Biochemist: The target is a heavy metal-associated domain-containing protein from Microbacteriaceae: MTTWTGPVNGLTCNGCVTTVTETLIGLDGVDSVDVDLAPGKTSTVTAHGTRELSDAEVGASLSAVGAFSIAH

The starting antibody Fv, numbered sequentially along each chain, is: VH: QVQLVQSGAEVKKPGASVKVSCKASGYTFTDYLMNWVRQAPGQGLEWMGEIRPEGGETYYDEKFQGRVTMTRDTSISTAYMELSRLRSDDTAVYYCARLVVQGKPKDDYWGQGTTVTVSS VL: DIQMTQSPSFLSASVGDRVTITCRASQSSSYFFAWYQQKPEKAPKRLIYKASYLDSGVPSRFSGSGSGTEFTLTISSLQPEDFATYYCQQRHGSTYTFGQGTKLEIK

Predicted starting complex, target first:
């Protein structure tokens, strides 16, 4: 099931997709991550799993690995 | 419908350069990365690099760093790949491709290929 | 520095056979692992993504499995249209790496 989905800023290349995916897959209760890349714009990121994530946890995890932020 | 249409076949001498074009239609060109992949006769696929069309940023495979230049013209939705200092082992079919980034099942879109022959 | 080696390089089989192609990688994650089919004079087509998920429109006779350093593509009942070359592929960072290919010939 979907554990989190939201718009994320900062993804510009396939390397960014790899980093975001690996970061979110590493969180407890996340089984898979889908990224609909819109390079240089707001990309849609969806995590699936068994634990519901908050914007705070996702935002903190992404900002720790790069210039990524949840769009508002 | 998404289409990637490439420029025609080229015959070049060793030491020359070749520039292959790839015109995109059926989608917003600046919303997706563009990739270049080549295939020598009877050989496997070899990824060359990617370009972000809006900003022009590129990432090249190490093997081609220093010889490849990828560019684009967003006003005509066209990507370009230029390979310099050609050698006979650069003879190959060159493809542009909008490759699916992971996630939802979506189709890859590939150009028809451009044959580049390097012979003396 | 990802190295990918497919086996076999050539495979000859009959319609109806079950065939298996193996790809070994020095480093790999099933999450970024895919299988492609390429017919003569055509661009490659992705069949399987995330190691085991069938792409849209791909017949169910195709399946993928594996994790870690070893992955397989299986065709459960070979059809005449499956004559093609098959490539494993993965991403690391921005880089795409393909295996050397397995040419499947129908007897």
């Amino acid at each position: 099931m979907t554990t989190w989905t939201g718009p994320v800023n900062g993804l510009t290349c396939n390397g960014c997709v790899t980093t975001v995916t690996e970061t979110l897959i590493g969180l407890d209760g996340v089984d898979s991550v889908d990224v609909d890349l819109a390079p240089g714009k707001t990309s849609t990121v969806t995590a699936h799993g068994t634990r519901e994530l908050s914007d705070a946890e996702v935002g903190a995890s992404l900002s720790a690995v790069g210039a990524f932020s949840i769009a508002h | 419908q998404v289409q990637l249409v490439q420029s025609g076949a080229e015959v070049k001498k060793p030491g020359a350069s070749v520039k292959v074009s790839c015109k995109a239609s059926g989608y917003t060109f600046t919303d997706y990365l563009m990739n270049w992949v080549r295939q020598a006769p009877g050989q496997g696929l070899e990824w060359m690099g990617e370009i972000r069309p809006e900003g022009g940023e590129t990432y090249y495979d190490e093997k081609f760093q220093g010889r490849v230049t990828m560019t684009r013209d967003t006003s005509i939705s066209t990507a370009y790949m230029e390979l310099s200092r050609l050698r006979s082992d650069d003879t190959a079919v060159y493809y542009c491709a909008r490759l699916v980034v992971q996630g939802k099942p979506k189709d890859d879109y590939w150009g028809q290929g451009t044959t580049v022959t390097v012979s003396s | 520095d990802i190295q990918m080696t497919q086996s076999p390089s050539f495979l000859s089989a009959s319609v109806g056979d079950r065939v298996t192609i193996t790809c070994r990688a020095s480093q790999s994650s099933s999450y970024f692992f895919a299988w492609y089919q390429q017919k003569p004079e055509k661009a490659p087509k992705r069949l399987i993504y995330k190691a085991s998920y069938l792409d849209s429109g791909v017949p169910s006779r195709f399946s993928g499995s594996g994790s870690g350093t070893e992955f397989t593509l299986t065709i459960s009942s070979l059809q005449p249209e499956d004559f093609a070359t098959y490539y494993c592929q993965q991403r690391h960072g921005s880089t795409y790496t393909f295996g050397q290919g397995t040419k499947l010939e129908i007897k």

Structural biologist: All structures and binding effects here are computed predictions, not measurements.

Biochemist: What does VH Glu54Tyr do?

Structural biologist: This CDR-H2 glutamate only grazes target Pro39 and Lys41. With tyrosine, the modelled interaction gets far weaker. No reliable pose emerges, but the ring may be too bulky here.

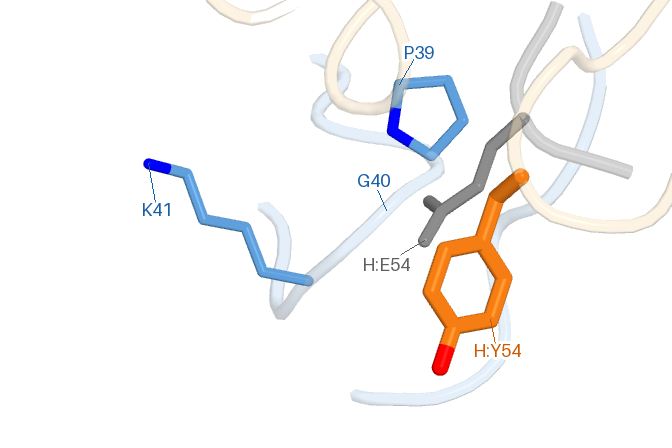
VH Glu54Tyr, with the old side chain gray, the new one orange, and target Pro39, Gly40 and Lys41 blue. Dashes in these pictures mark polar contacts in a single prediction; the description keeps to bonds found in a majority of the models.

Biochemist: And VH Gln102Met, in CDR-H3?

Structural biologist: Glutamine rests against target Val17 and hydrogen-bonds to Thr21. The swap weakens the modelled interaction. Methionine's placement is uncertain, leaving the cause open.

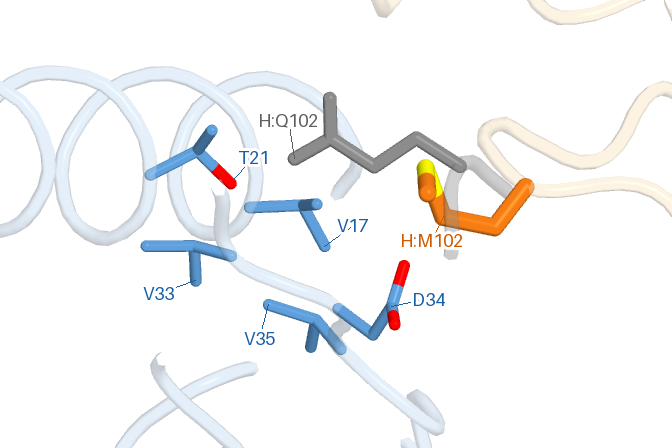
VH Gln102Met near target Val17 and Thr21.

Biochemist: What about pairing VH Tyr32Ile/VL Ser94Leu?

Structural biologist: The tyrosine brushes target Pro39, and the serine hydrogen-bonds to the backbone of target Gly15. The modelled interaction is much weaker. Without a dependable pose, I can't blame either swap alone.

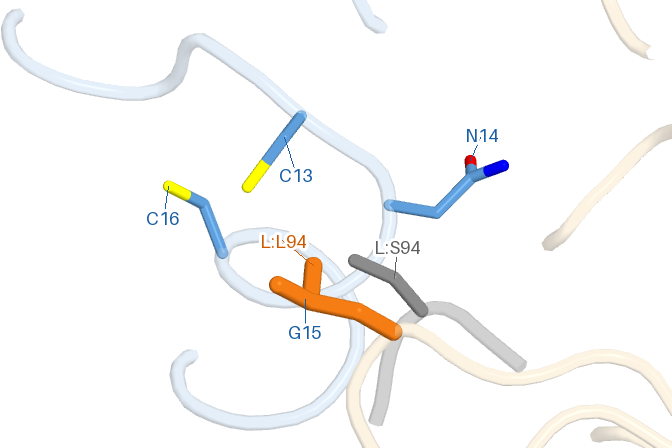
VL Ser94Leu overlaid on the parent's pose, near target Asn14 and Gly15.

Biochemist: How does VH Asp31Ser fare?

Structural biologist: This CDR-H1 aspartate forms a salt bridge with target Lys41. Serine gives a weaker modelled interaction. Losing the charge pair without compensation may explain it, though the geometry is unresolved.

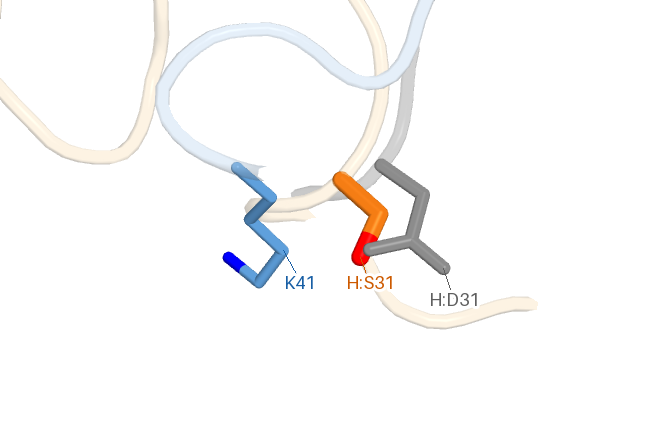
VH Asp31Ser beside target Lys41.

Biochemist: And VH Glu50Gln/VL Gly93Met?

Structural biologist: The glutamate touches and hydrogen-bonds to target Asn14, while the glycine's backbone bonds to target Thr18. Together the swaps weaken the modelled interaction sharply. Either could disturb these bonds, but there is no trustworthy pose to tell.

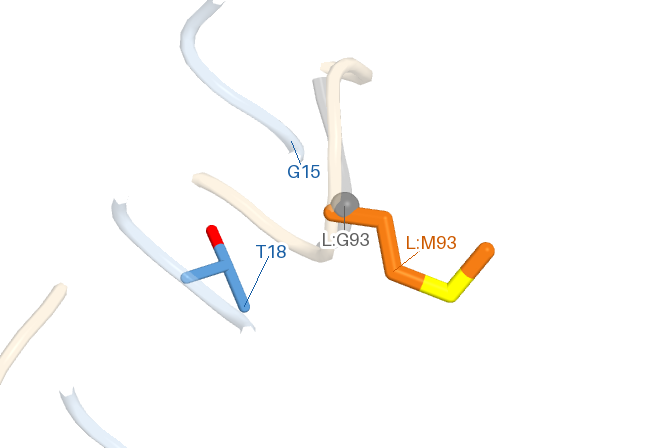
VL Gly93Met overlaid on the parent's pose, near target Gly15 and Thr18.

Biochemist: What happens with VL Arg91Leu?

Structural biologist: This CDR-L3 arginine hydrogen-bonds to target Thr18 and the Asn14 backbone. The modelled interaction gets stronger, so this becomes the parent sequence. Leucine packs against both residues, although VH Val101 loses contact with target Leu37. A compact nonpolar group probably costs less to bury against this helix than a charge.

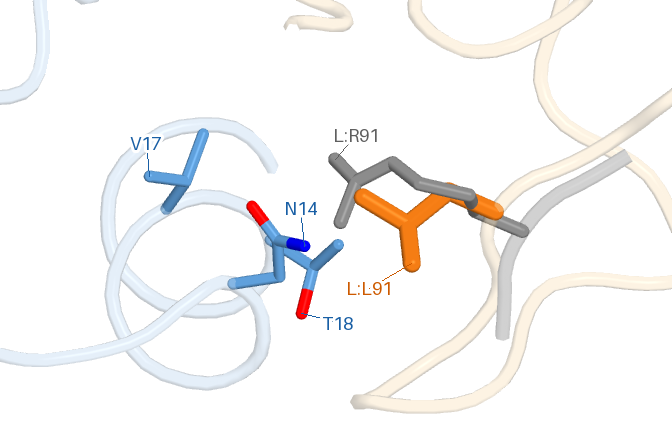
VL Arg91Leu with target Asn14, Val17 and Thr18.

Biochemist: On that parent, what about VH Asp31Met?

Structural biologist: Aspartate still pairs with target Lys41, and replacing it again weakens the modelled interaction. Methionine lies against target Ala38 and Lys41, which apparently doesn't repay the lost salt bridge.

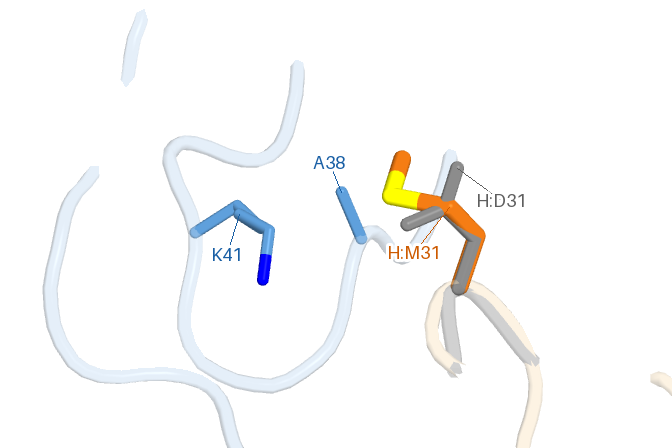
VH Asp31Met with target Ala38 and Lys41.

Biochemist: And VH Arg52Thr?

Structural biologist: Arginine leans on target Thr12 and Pro39. Threonine strengthens the modelled interaction and joins the parent sequence. It keeps the Pro39 contact and hydrogen-bonds to the Thr12 backbone, while VH Thr30 gains a bond to target Lys41. A short polar side chain seems to fit these loops better.

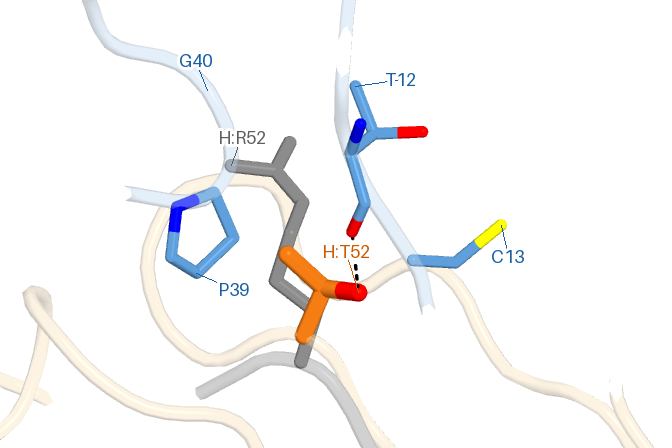
VH Arg52Thr near target Thr12 and Pro39.

Biochemist: What does the round with VL Tyr31Gly show?

Structural biologist: This CDR-L1 tyrosine covers target Thr21, Ile25, Ser32 and Val33, and bonds to the target's Asp31 backbone. The modelled interaction is about the same, so the parent stands. Glycine makes no lasting contact, while VL Phe32 picks up target Val17. The contacts don't readily explain so little change.

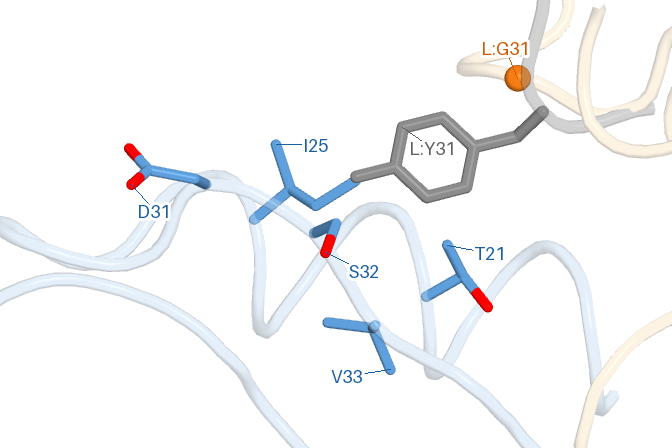
VL Tyr31Gly with target Thr21, Ile25, Ser32 and Val33.

Biochemist: How about VH Thr52His?

Structural biologist: Threonine holds the target's Thr12 backbone and touches Pro39. Histidine leaves the modelled interaction weaker. It retains Pro39, but the backbone bond goes, as does VH Thr30's bond to target Lys41. Those losses likely matter.

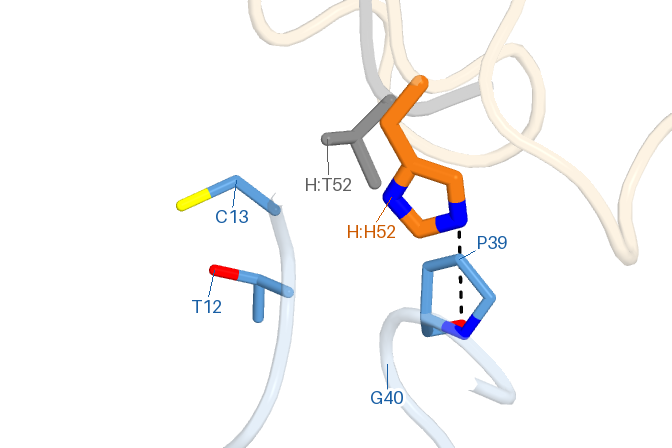
VH Thr52His near target Thr12 and Pro39.

Biochemist: And VH Leu33Tyr?

Structural biologist: Leucine nestles among target Cys13, Asn14, Leu37 and Pro39. The modelled interaction becomes far weaker. Tyrosine can't be placed with confidence; I suspect it is too large for that space.

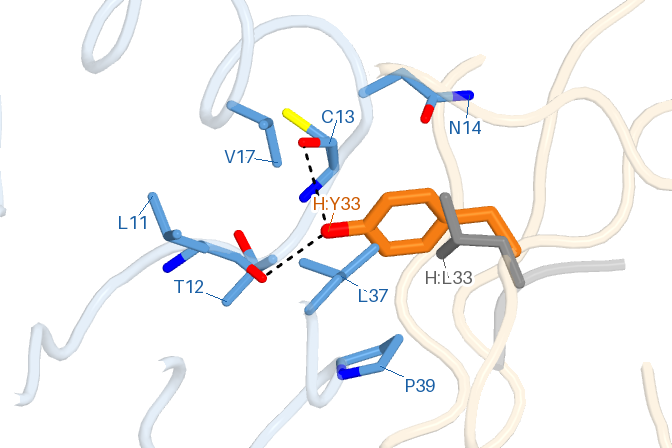
VH Leu33Tyr among target Cys13, Asn14, Leu37 and Pro39.

Biochemist: What comes of VH Asp31Gly/Gly55Leu?

Structural biologist: The aspartate bridges to target Lys41, while the CDR-H2 glycine has no stable contact. The modelled interaction gets stronger, and both swaps enter the parent sequence. VH Leu55 packs against target Thr12, VH Gly31 skims target Leu37 and Pro39, and VH Thr30 loses its bond to Lys41. The added packing may outweigh losing the lysine, but neither swap is tested alone.

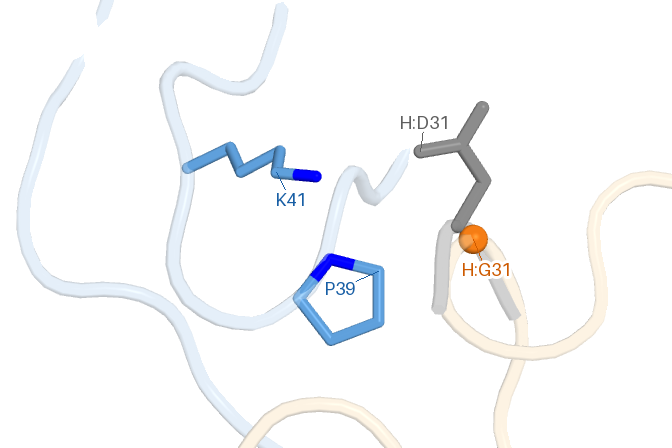
VH Asp31Gly with target Pro39 and Lys41.

Biochemist: And VL Phe32Gln?

Structural biologist: The ring lies on target Thr18 and Thr21. With glutamine, the modelled interaction weakens. It only brushes those threonines and Val17, and VL Tyr31 loses its contacts with target Asp31 and Ser32. This helix face appears to prefer a broad nonpolar partner.

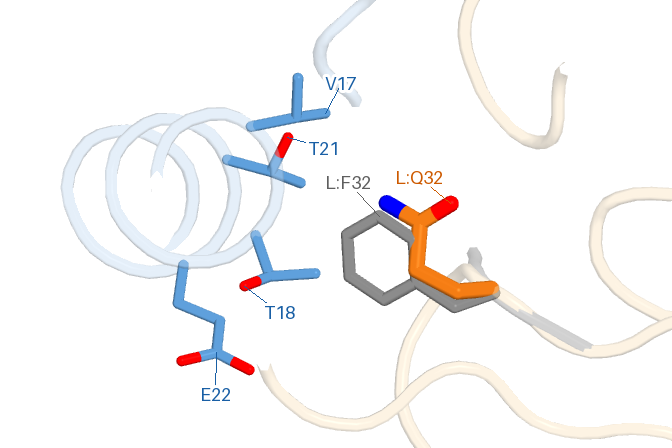
VL Phe32Gln beside target Val17, Thr18 and Thr21.

Biochemist: What about VH Gly31Phe/Val101Thr?

Structural biologist: Both make glancing contacts, glycine with target Leu37 and Pro39, valine with target Asn14 and Val17. The result is a weaker modelled interaction. Phenylalanine meets target Lys41, and threonine bonds to Asn14 and packs against Val17, but VH Lys106 loses its salt bridge to target Asp36. That loss may outweigh the gains, whichever swap causes it.

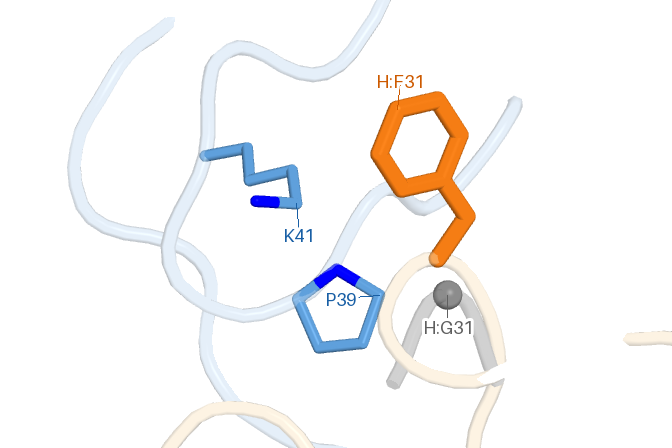
VH Gly31Phe with target Pro39 and Lys41.

Biochemist: How does VH Gln102Pro compare?

Structural biologist: Glutamine hydrogen-bonds to target Thr21. The modelled interaction hardly changes, and the parent stays. Proline has no persistent contact. Salt bridges from VH Lys106 to target Asp36 and VL Lys50 to target Asp34 disappear, along with VL Tyr31's hydrogen bond. VH Lys104 now pairs with Asp34, perhaps compensating.

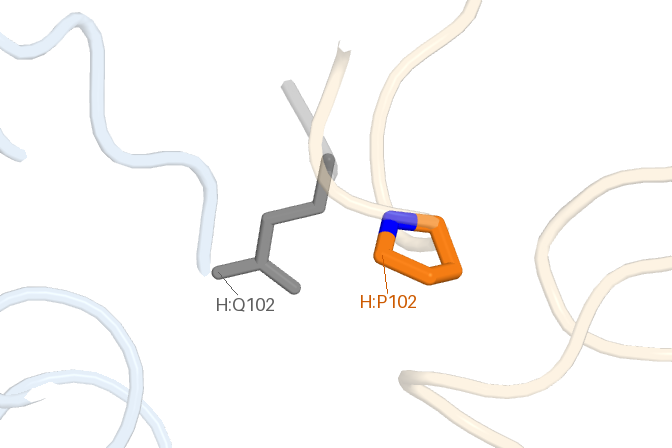
VH Gln102Pro, with the parent overlaid on the new pose and no target residue near enough to draw.

Biochemist: And VH Gly103Lys/VL Tyr96Leu?

Structural biologist: The glycine grazes target Asp34 and Val35, and the tyrosine hydrogen-bonds to target Asn14. The modelled interaction holds roughly level, so neither swap is kept. Lysine just reaches target Asp36, and leucine skims Asn14. VH Glu50's packing on Asn14 and VL Ser94's bond to target Gly15 go. Possibly offsetting this, VH Thr30 bonds to target Lys41, and VH Glu54 and Leu55 meet target Gly40.

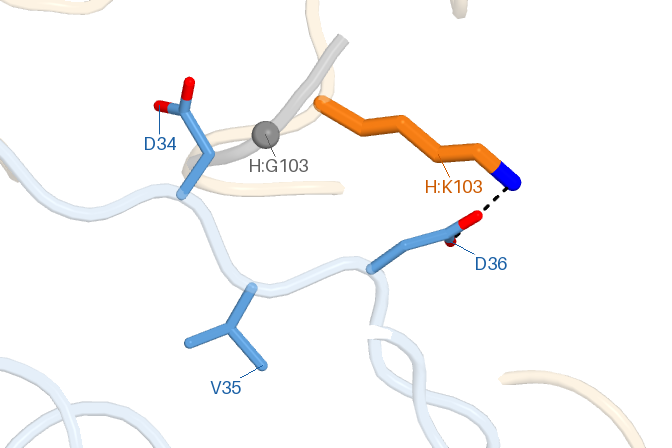
VH Gly103Lys near target Asp34, Val35 and Asp36.

Biochemist: What does the round with VH Glu54Asp/Gly103Glu give?

Structural biologist: The glutamate lightly touches target Pro39, Gly40 and Lys41, and the glycine target Asp34 and Val35. The modelled interaction comes out weaker. VH Asp54 gains a salt bridge to Lys41, but VH Glu103, despite packing and a backbone bond, puts negative charge beside Asp34. VL Lys50 loses its bridge to Asp34, and VH Gln102 its bond to target Thr21. Repulsion is plausible, though the swaps aren't separated.

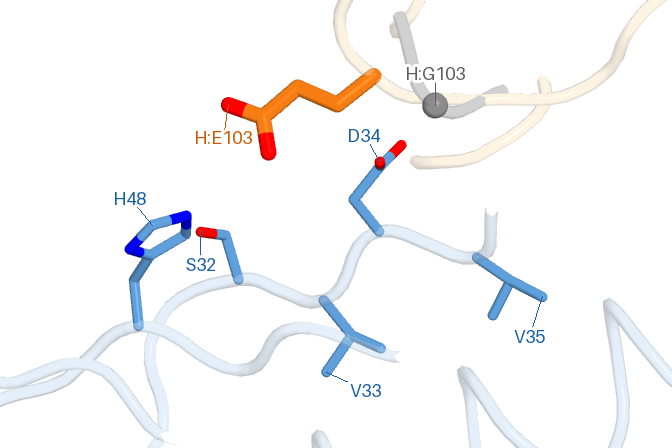
VH Gly103Glu near target Val33, Asp34 and Val35.

Biochemist: And VL Ser94Ala?

Structural biologist: Serine bonds to the target's Gly15 backbone. The modelled interaction is essentially unchanged, and serine stays. Alanine merely brushes target Asn14 and Gly15, suggesting that the bond adds little.

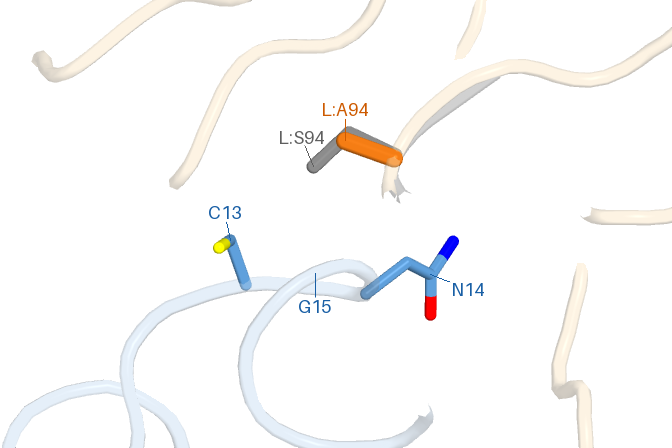
VL Ser94Ala with target Cys13, Asn14 and Gly15.

Biochemist: Which design ranks highest overall?

Structural biologist: The one carrying VH Asp31Gly/Arg52Thr/Gly55Leu and VL Arg91Leu. Its interface is confidently predicted, and its modelled interaction is far stronger than the starting design's. Its sequence is: VH: QVQLVQSGAEVKKPGASVKVSCKASGYTFTGYLMNWVRQAPGQGLEWMGEITPELGETYYDEKFQGRVTMTRDTSISTAYMELSRLRSDDTAVYYCARLVVQGKPKDDYWGQGTTVTVSS VL: DIQMTQSPSFLSASVGDRVTITCRASQSSSYFFAWYQQKPEKAPKRLIYKASYLDSGVPSRFSGSGSGTEFTLTISSLQPEDFATYYCQQLHGSTYTFGQGTKLEIK

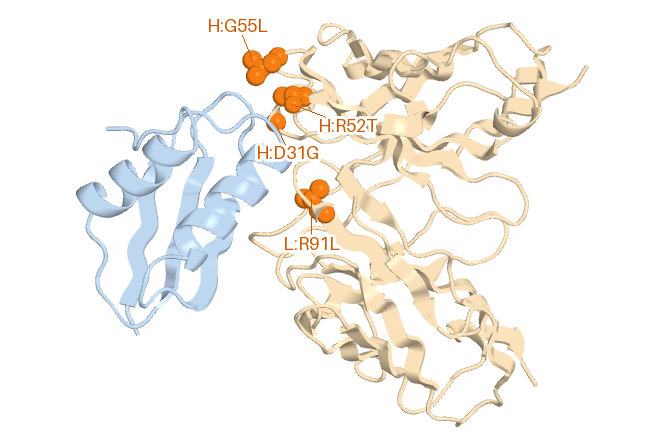
The final complex, with the target pale blue, the binder pale orange and side chains differing from the start as orange spheres.

Biochemist: So what does this target want from a binder?

Structural biologist: The predictions favor nonpolar cover on the target helix at Asn14, Thr18 and Thr21, from VL Leu91 and Phe32. At the target loops around Thr12 and Pro39, they favor leucine at VH 33, a short hydrogen-bonding threonine at VH 52, and VH Leu55 together with Gly31. VH Glu50 and VL Gly93 bond to target Asn14 and Thr18, and fare badly when replaced together. VL Lys50 and VH Lys106 complement target Asp34 and Asp36, though neither lysine is swapped directly.

The predictions argue against tyrosine at VH 33 or 54, larger side chains at VH 52, glutamine at VL 32 and probably negative charge near target Asp34. Not every contact is essential: VL Tyr31 tolerates glycine, VL Ser94 alanine, and VH Gln102 proline, though not methionine.